Engineer: The target is an acyl carrier protein from Chloroflexota: MSAVEDTVKDIVVKIVHCEREILKPEATFQDMKADSLDMVQVLVALEDEFGIEIPDEDAQKFKNFGDFVSYVEARVAEKKGNA

The starting nanobody is: EVQLVESGGGVVQPGGSLRLSCAASGFTISRTVGYWYRQAAGIERELIAAIMRGGLTGYVDSVKGRFTISRDNSENTMYLQMNSLRAEDTGLYYCARYLSKRERPPDSDDYLSWGQGTLVTVSS

In silico complex, binder last:
Amino acid sequence: MSAVEDTVKDIVVKIVHCEREILKPEATFQDMKADSLDMVQVLVALEDEFGIEIPDEDAQKFKNFGDFVSYVEARVAEKKGNA
Amino acid sequence: EVQLVESGGGVVQPGGSLRLSCAASGFTISRTVGYWYRQAAGIERELIAAIMRGGLTGYVDSVKGRFTISRDNSENTMYLQMNSLRAEDTGLYYCARYLSKRERPPDSDDYLSWGQGTLVTVSS
């Protein structure tokens, strides 16, 4: 489990109040019982924590927990590659 | 000076509508994530709606379909359109903006900047 994935899980659990154990890559937002407000809060927290921007058009494509992790991992790698 | 000023609260009958305004000064509202919170007597403030910088919105289930958050960037103002009001919607309504880690002290849980609130009373 990557440090990014651990941190994303912490954020999702804190905001959504779901069980950490359900946060598998295929877990849908319905599985998490997350509403649209939870999702905005998660996105904002991810941006702040990792120092990235998540455009609305990218955020609208997320379907499950794995999409959050993959997106953040790619954006963090992009920042390191640009430094 | 950064300031948020709410207005538009009042007394309304159940089923009625109100539009709350949140006038921002000292910052550009479209460059921040905006929030509406409400607080009923004896209860902690509850986040009910949010709008992201690009316009993506979110709502708590209890208001979804009844409330609409929006903003007018030319007026630097955020709005909450409240329809089909119920008695349980009574409370003080606050707008807020998100403060990033760079805008707040280290280890601070105070990641929001608040207005003073506007009172909404739903009663027959």
């Amino acid at each position: 489990m990557s440090a990014v994935e651990d941190t994303v899980k912490d954020i999702v659990v804190k905001i959504v109040h779901c069980e950490r154990e359900i946060l598998k890559p295929e877990a849908t937002f319905q599985d998490m019982k997350a509403d649209s407000l939870d999702m905005v809060q998660v996105l904002v927290a991810l941006e702040d924590e990792f120092g990235i921007e998540i455009p609305d058009e990218d955020a609208q494509k997320f379907k499950n927990f794995g999409d959050f992790v993959s997106y953040v991992e790619a954006r963090v790698a992009e920042k390191k590659g640009n430094a | 000076e950064v300031q948020l000023v709410e207005s538009g609260g009042g007394v309304v009958q159940p089923g009625g509508s109100l539009r709350l305004s949140c006038a921002a000064s000292g910052f550009t509202i479209s460059r921040t994530v905006g929030y509406w919170y409400r607080q009923a007597a004896g209860i902690e403030r509850e986040l009910i709606a949010a709008i992201m910088r690009g316009g993506l919105t979110g709502y708590v289930d209890s208001v979804k379909g009844r409330f609409t958050i929006s903003r007018d960037n030319s007026e630097n103002t955020m709005y909450l359109q409240m329809n089909s009001l119920r008695a349980e919607d009574t409370g003080l309504y606050y707008c807020a903006r998100y403060l990033s880690k760079r805008e707040r002290p280290p280890d601070s849980d105070d990641y929001l900047s608040w207005g003073q609130g506007t009172l909404v009373t739903v009663s027959s």

How does it sit?

Analyst: Every structure and binding outcome here is computed rather than measured. Numbering runs sequentially along each chain. The binder's Val33, Leu47, Ala50 and Met52 cover a helical target patch including Leu37, Val40, Leu43 and Val44. CDR2 makes backbone hydrogen bonds to target Ser36 and Asp56, and its Arg53 pairs with target Glu47. CDR3 meets target Asp48 and Glu49.

Engineer: Binder Leu56 rests against target Asp56 and bonds to it through the backbone. How would you describe the impact of L56K?

Analyst: Negative, the predictions say. Lysine gains a hydrogen bond to target Gln60 but loses the backbone bond, probably a poor exchange. The start remains the working design.

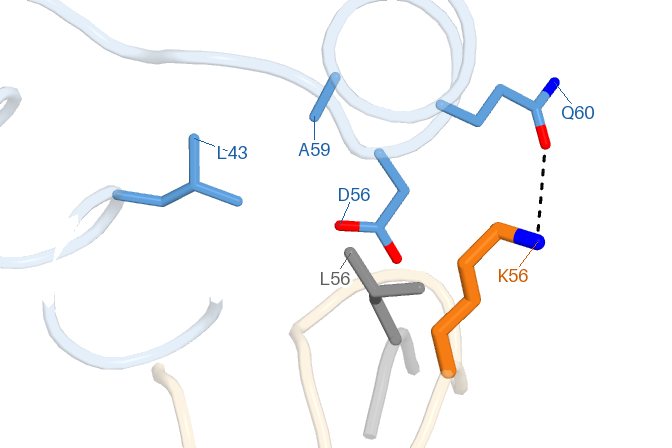
L56K near target Asp56 and Gln60, with the old side chain gray, the new orange and target residues blue. Each close-up shows one of several predicted models, with close polar atoms joined by dashes; the text counts only contacts that most of the models share.

Engineer: In CDR3, Tyr98 touches target Val44 and hydrogen-bonds to Asp48, while Asp107 has no lasting contact. Verdict on Y98G with D107G?

Analyst: Predicted neutral, so neither stays. The ring's contacts vanish, as do binder Lys101's polar links and Ala50's packing. The contacts don't explain why this is tolerated.

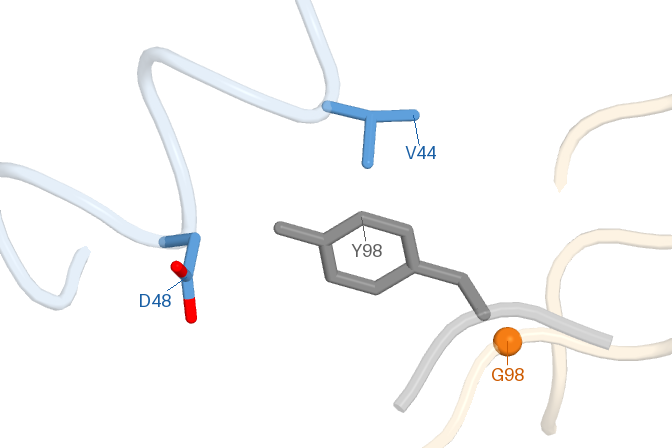
Y98G near target Val44 and Asp48.

Engineer: Binder Arg104 forms a salt bridge with target Asp48, also Tyr98's partner. Following Y98F and R104S, how does the binder compare with the working design?

Analyst: It is predicted to bind comparably, and the pair is dropped. Phenylalanine preserves the packing, but the hydrogen bond and salt bridge go. Opposing effects could be cancelling.

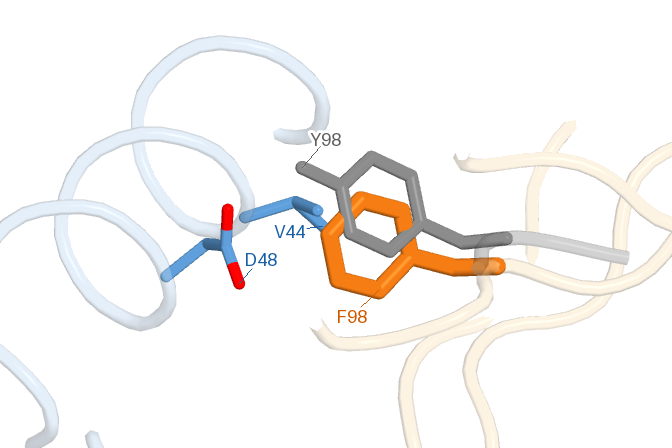
Y98F near target Val44 and Asp48.

Engineer: In CDR2, Ala50 lies against target Val40, and Thr57 grazes target Ser36 and Val40. Is the A50Y, T57R variant going to bind worse?

Analyst: Yes, worse, as modelled. Tyrosine reaches target Leu37 as well, but arginine finds no partner, binder Met52 loses its packing, and Tyr59 loses its backbone bond to target Ser36. Added bulk may displace CDR2.

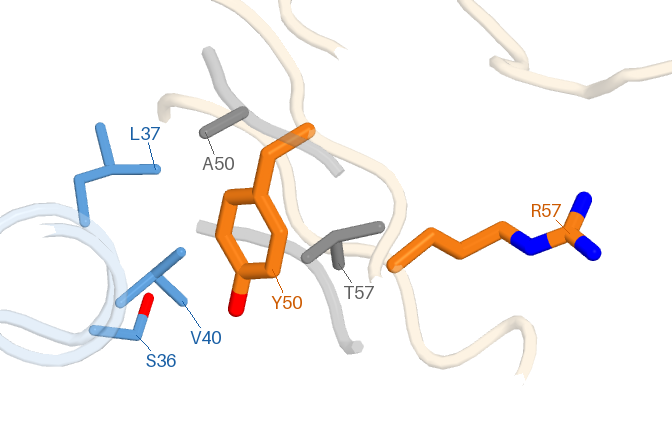
A50Y and T57R near target Ser36, Leu37 and Val40.

Engineer: CDR3's Ser100 only brushes target Asp48. What is the impact of S100D together with T57R?

Analyst: Negligible, by prediction, and neither is kept. Both residues remain at the fringe. Tolerance of Arg57 here suggests that Tyr50 causes the previous trial's loss, though neither is tested alone.

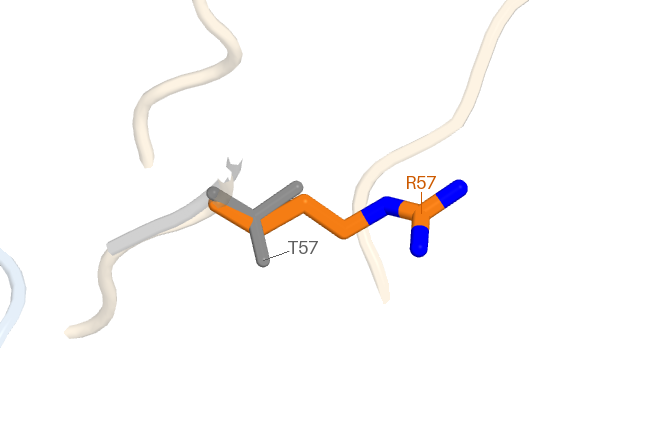
T57R, with no target residue close enough to draw.

Engineer: Binder Tyr59 has that backbone bond to target Ser36. Verdict on Y59H?

Analyst: Neutral in the predictions, so tyrosine stays. Histidine keeps the bond, presumably because it needs no particular side chain.

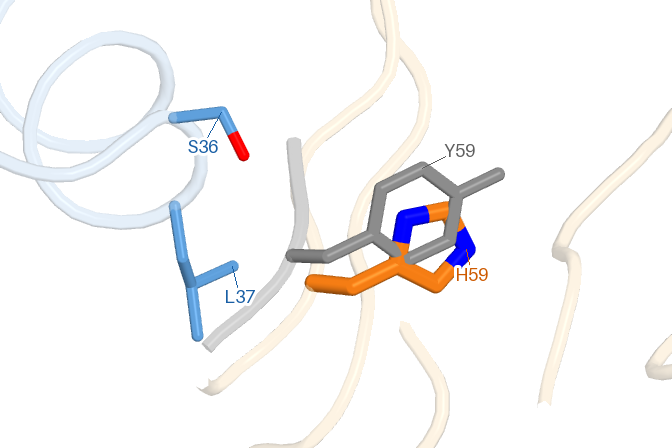
Y59H near target Ser36 and Leu37.

Engineer: Binder Lys101 contacts target Asp48, as Tyr98 does, and forms a salt bridge with Glu49. Following Y98F and K101R, how does binding compare?

Analyst: It is predicted to be better, and both substitutions enter the working design. Phe98 retains the packing. Arg101 bridges both target acids and hydrogen-bonds to Asp48's backbone. Its broad guanidinium group plausibly suits neighbouring carboxylates, but this trial cannot divide the credit.

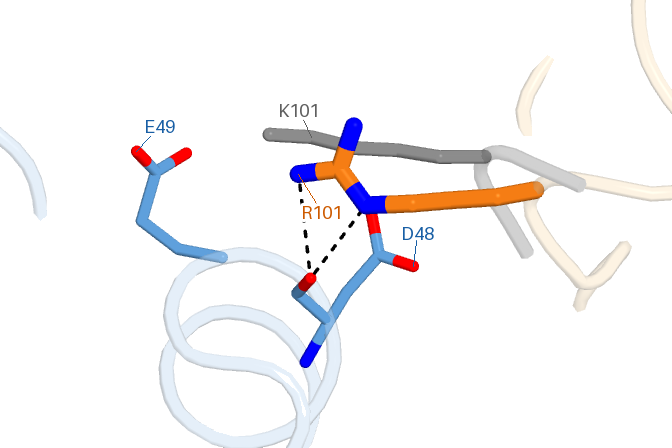
K101R near target Asp48 and Glu49.

Engineer: Binder Phe98 now lies against target Val44 and Asp48. Is the F98Y variant going to bind worse?

Analyst: Yes, it is predicted to, so Phe98 stays. The hydroxyl regains its bond to target Asp48, while binder Arg101 loses its salt bridge there. They may compete for that acid, which would favor phenylalanine when Arg101 is present.

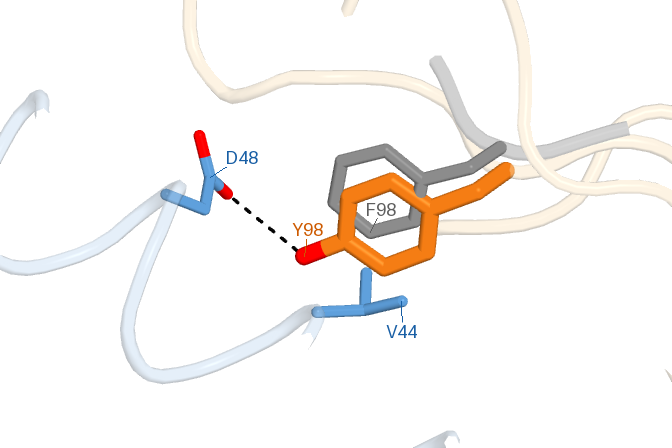
F98Y near target Val44 and Asp48.

Engineer: Binder Leu56 now touches target Asp56 and Gln60, while Thr57 remains peripheral. How would you describe the impact of L56I with T57V?

Analyst: Negligible, as computed, and neither carries forward. Isoleucine preserves leucine's contacts, including the backbone bond, valine stays peripheral, and binder Gly54 adds a backbone bond to target Asp56. These similarly sized replacements probably disturb little.

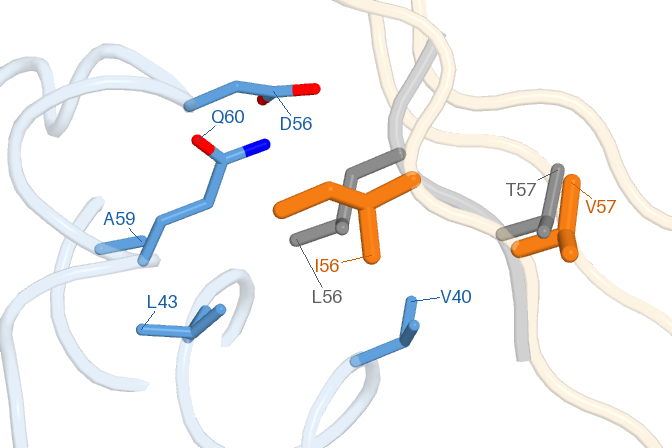
L56I and T57V near target Val40, Asp56 and Gln60.

Engineer: CDR1's Ile29 has no stable target contact, and CDR2's Gly54 skims target Asp56. Verdict on I29L with G54Q?

Analyst: Predicted neutral, leaving the working design unchanged. Leu29 remains uninvolved. Gln54 adds packing and hydrogen bonds with target Asp56, so extra contacts need not bring a benefit.

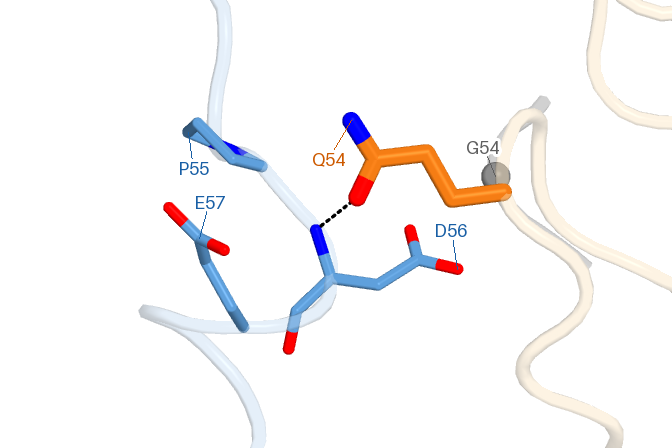
G54Q near target Pro55, Asp56 and Glu57.

Engineer: Binder Tyr35, in CDR1, only just reaches target Val44. Following Y35T, how does the binder compare?

Analyst: It is predicted to bind far worse. Threonine makes no lasting contact, and binder Phe98 and Arg101 both lose packing against target Asp48. The tyrosine ring may brace CDR3, a role its slight direct contact would conceal.

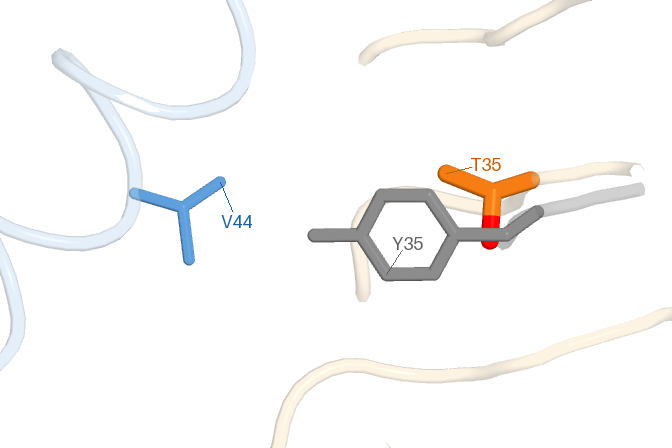
Y35T near target Val44.

Engineer: CDR2's Gly58 lightly touches target Ser36, Leu37 and Val40. Is the G58F variant going to bind worse?

Analyst: No, about equally in the predictions, and glycine stays. The ring settles against target Ser36 and Val40, and some contacts appear elsewhere, but binder Ala50 and Met52 lose their packing. Gains and losses seem to balance.

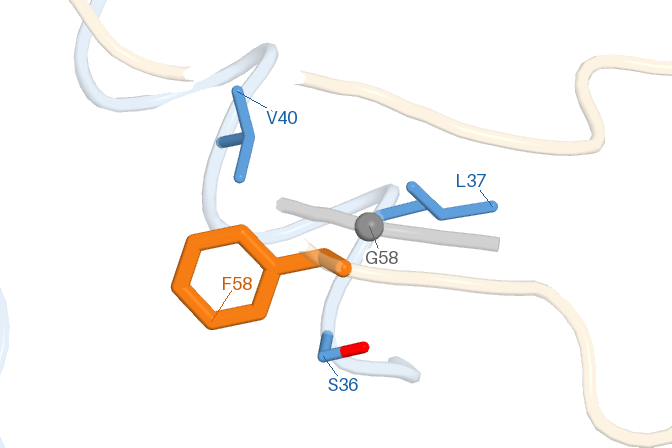
G58F near target Ser36, Leu37 and Val40.

Engineer: Both those binder glycines make only glancing contact. What is the impact of G54A with G58A?

Analyst: Negative, as modelled. Ala54 engages target Asp56, and Ala58 meets target Ser36 and Leu37. However, packing on target Val40 and Leu43 diminishes, and binder Tyr59 loses its backbone bond. That bond also disappears in the A50Y trial, so it may mark a well-seated CDR2.

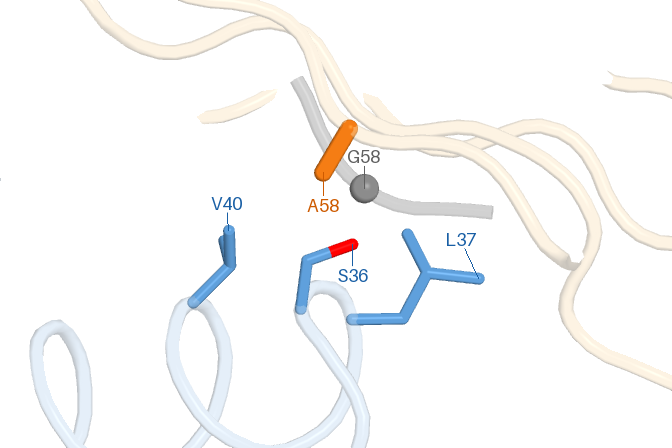
G58A near target Ser36, Leu37 and Val40.

Engineer: CDR3's Tyr111 has no consistent target partner. Verdict on Y111K?

Analyst: Predicted beneficial, and it joins the working design. Lysine forms a salt bridge with target Asp48, and binder Gly54 gains a backbone bond to Asp56, though Arg101 releases target Glu49. Another positive charge beside this acidic patch probably explains the gain.

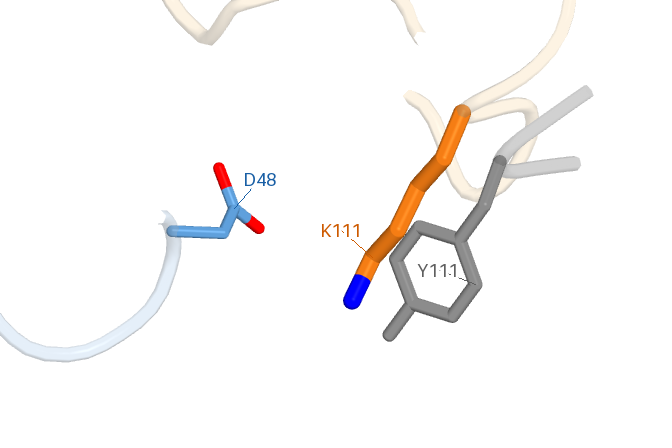
Y111K near target Asp48.

Engineer: Binder Thr57 still grazes target Ser36 and Val40, and Tyr59 bonds to that serine. Following T57M and Y59L, how does binding compare?

Analyst: It is expected to be comparable, so neither is adopted. Met57 stays marginal and Leu59 keeps the backbone bond, again suggesting that these side chains matter little.

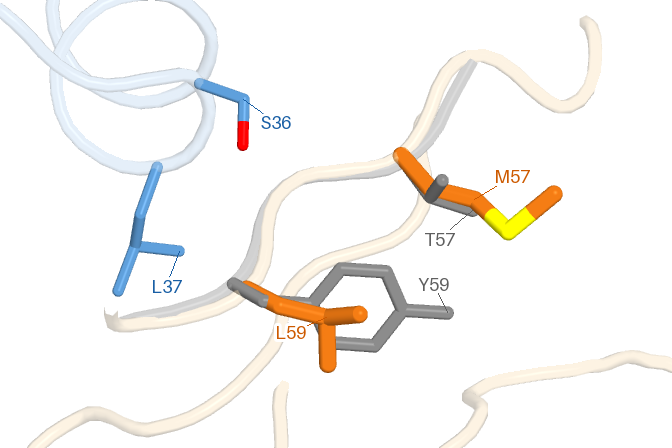
Y59L and T57M near target Ser36 and Leu37.

Engineer: CDR1's Val33 touches target Val44, and CDR2's Met52 covers target Val40 and Leu43. Is the V33I, M52H variant going to bind worse?

Analyst: No, better, by prediction, and both are kept. Ile33 maintains the Val44 contact. His52 trades hydrophobic packing for hydrogen bonds to target Glu47 and Asp56. Binder Arg53 also reaches target Glu53, while Gly54's backbone bond goes. Histidine may suit the acidic rim and isoleucine may fill more space, but their effects aren't separated.

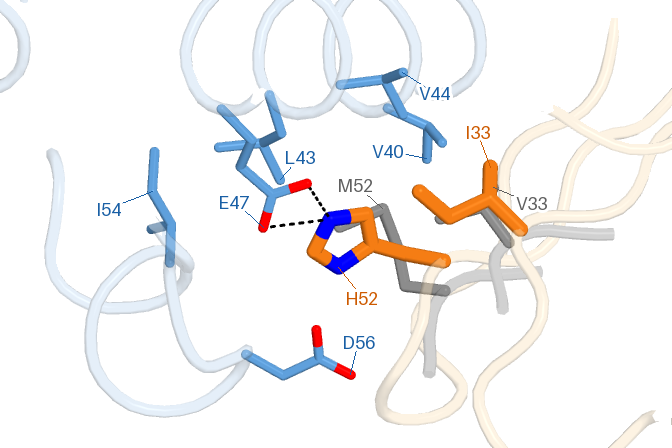
M52H and V33I near target Val44, Glu47 and Asp56.

Engineer: Which design is best overall?

Analyst: The one carrying V33I, M52H, Y98F, K101R and Y111K: EVQLVESGGGVVQPGGSLRLSCAASGFTISRTIGYWYRQAAGIERELIAAIHRGGLTGYVDSVKGRFTISRDNSENTMYLQMNSLRAEDTGLYYCARFLSRRERPPDSDDKLSWGQGTLVTVSS

It is predicted to bind far better than the start, with a confidently modelled interface.

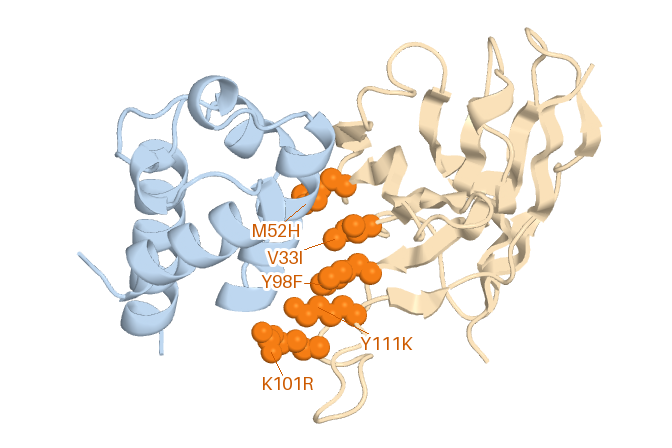
The final complex, with the target pale blue, the binder pale orange and side chains differing from the start as orange spheres.

Engineer: What does this target want from a binder?

Analyst: The predictions favor hydrophobic cover bordered by positive charges and hydrogen-bond donors. Binder Ile33, Leu47, Ala50 and Phe98 cover target Leu37, Val40 and Val44. Binder Arg101, Arg104 and Lys111 converge on target Asp48, while His52 and Arg53 engage target Glu47 and nearby acids.

They also favor keeping binder Tyr35 and CDR2's backbone bonds to target Ser36 and Asp56. Binder positions 57 and 59 tolerate varied side chains without evident gain. The predictions argue against threonine at binder position 35, lysine at 56, tyrosine at 98 alongside Arg101, and added CDR2 bulk that costs the bond to target Ser36.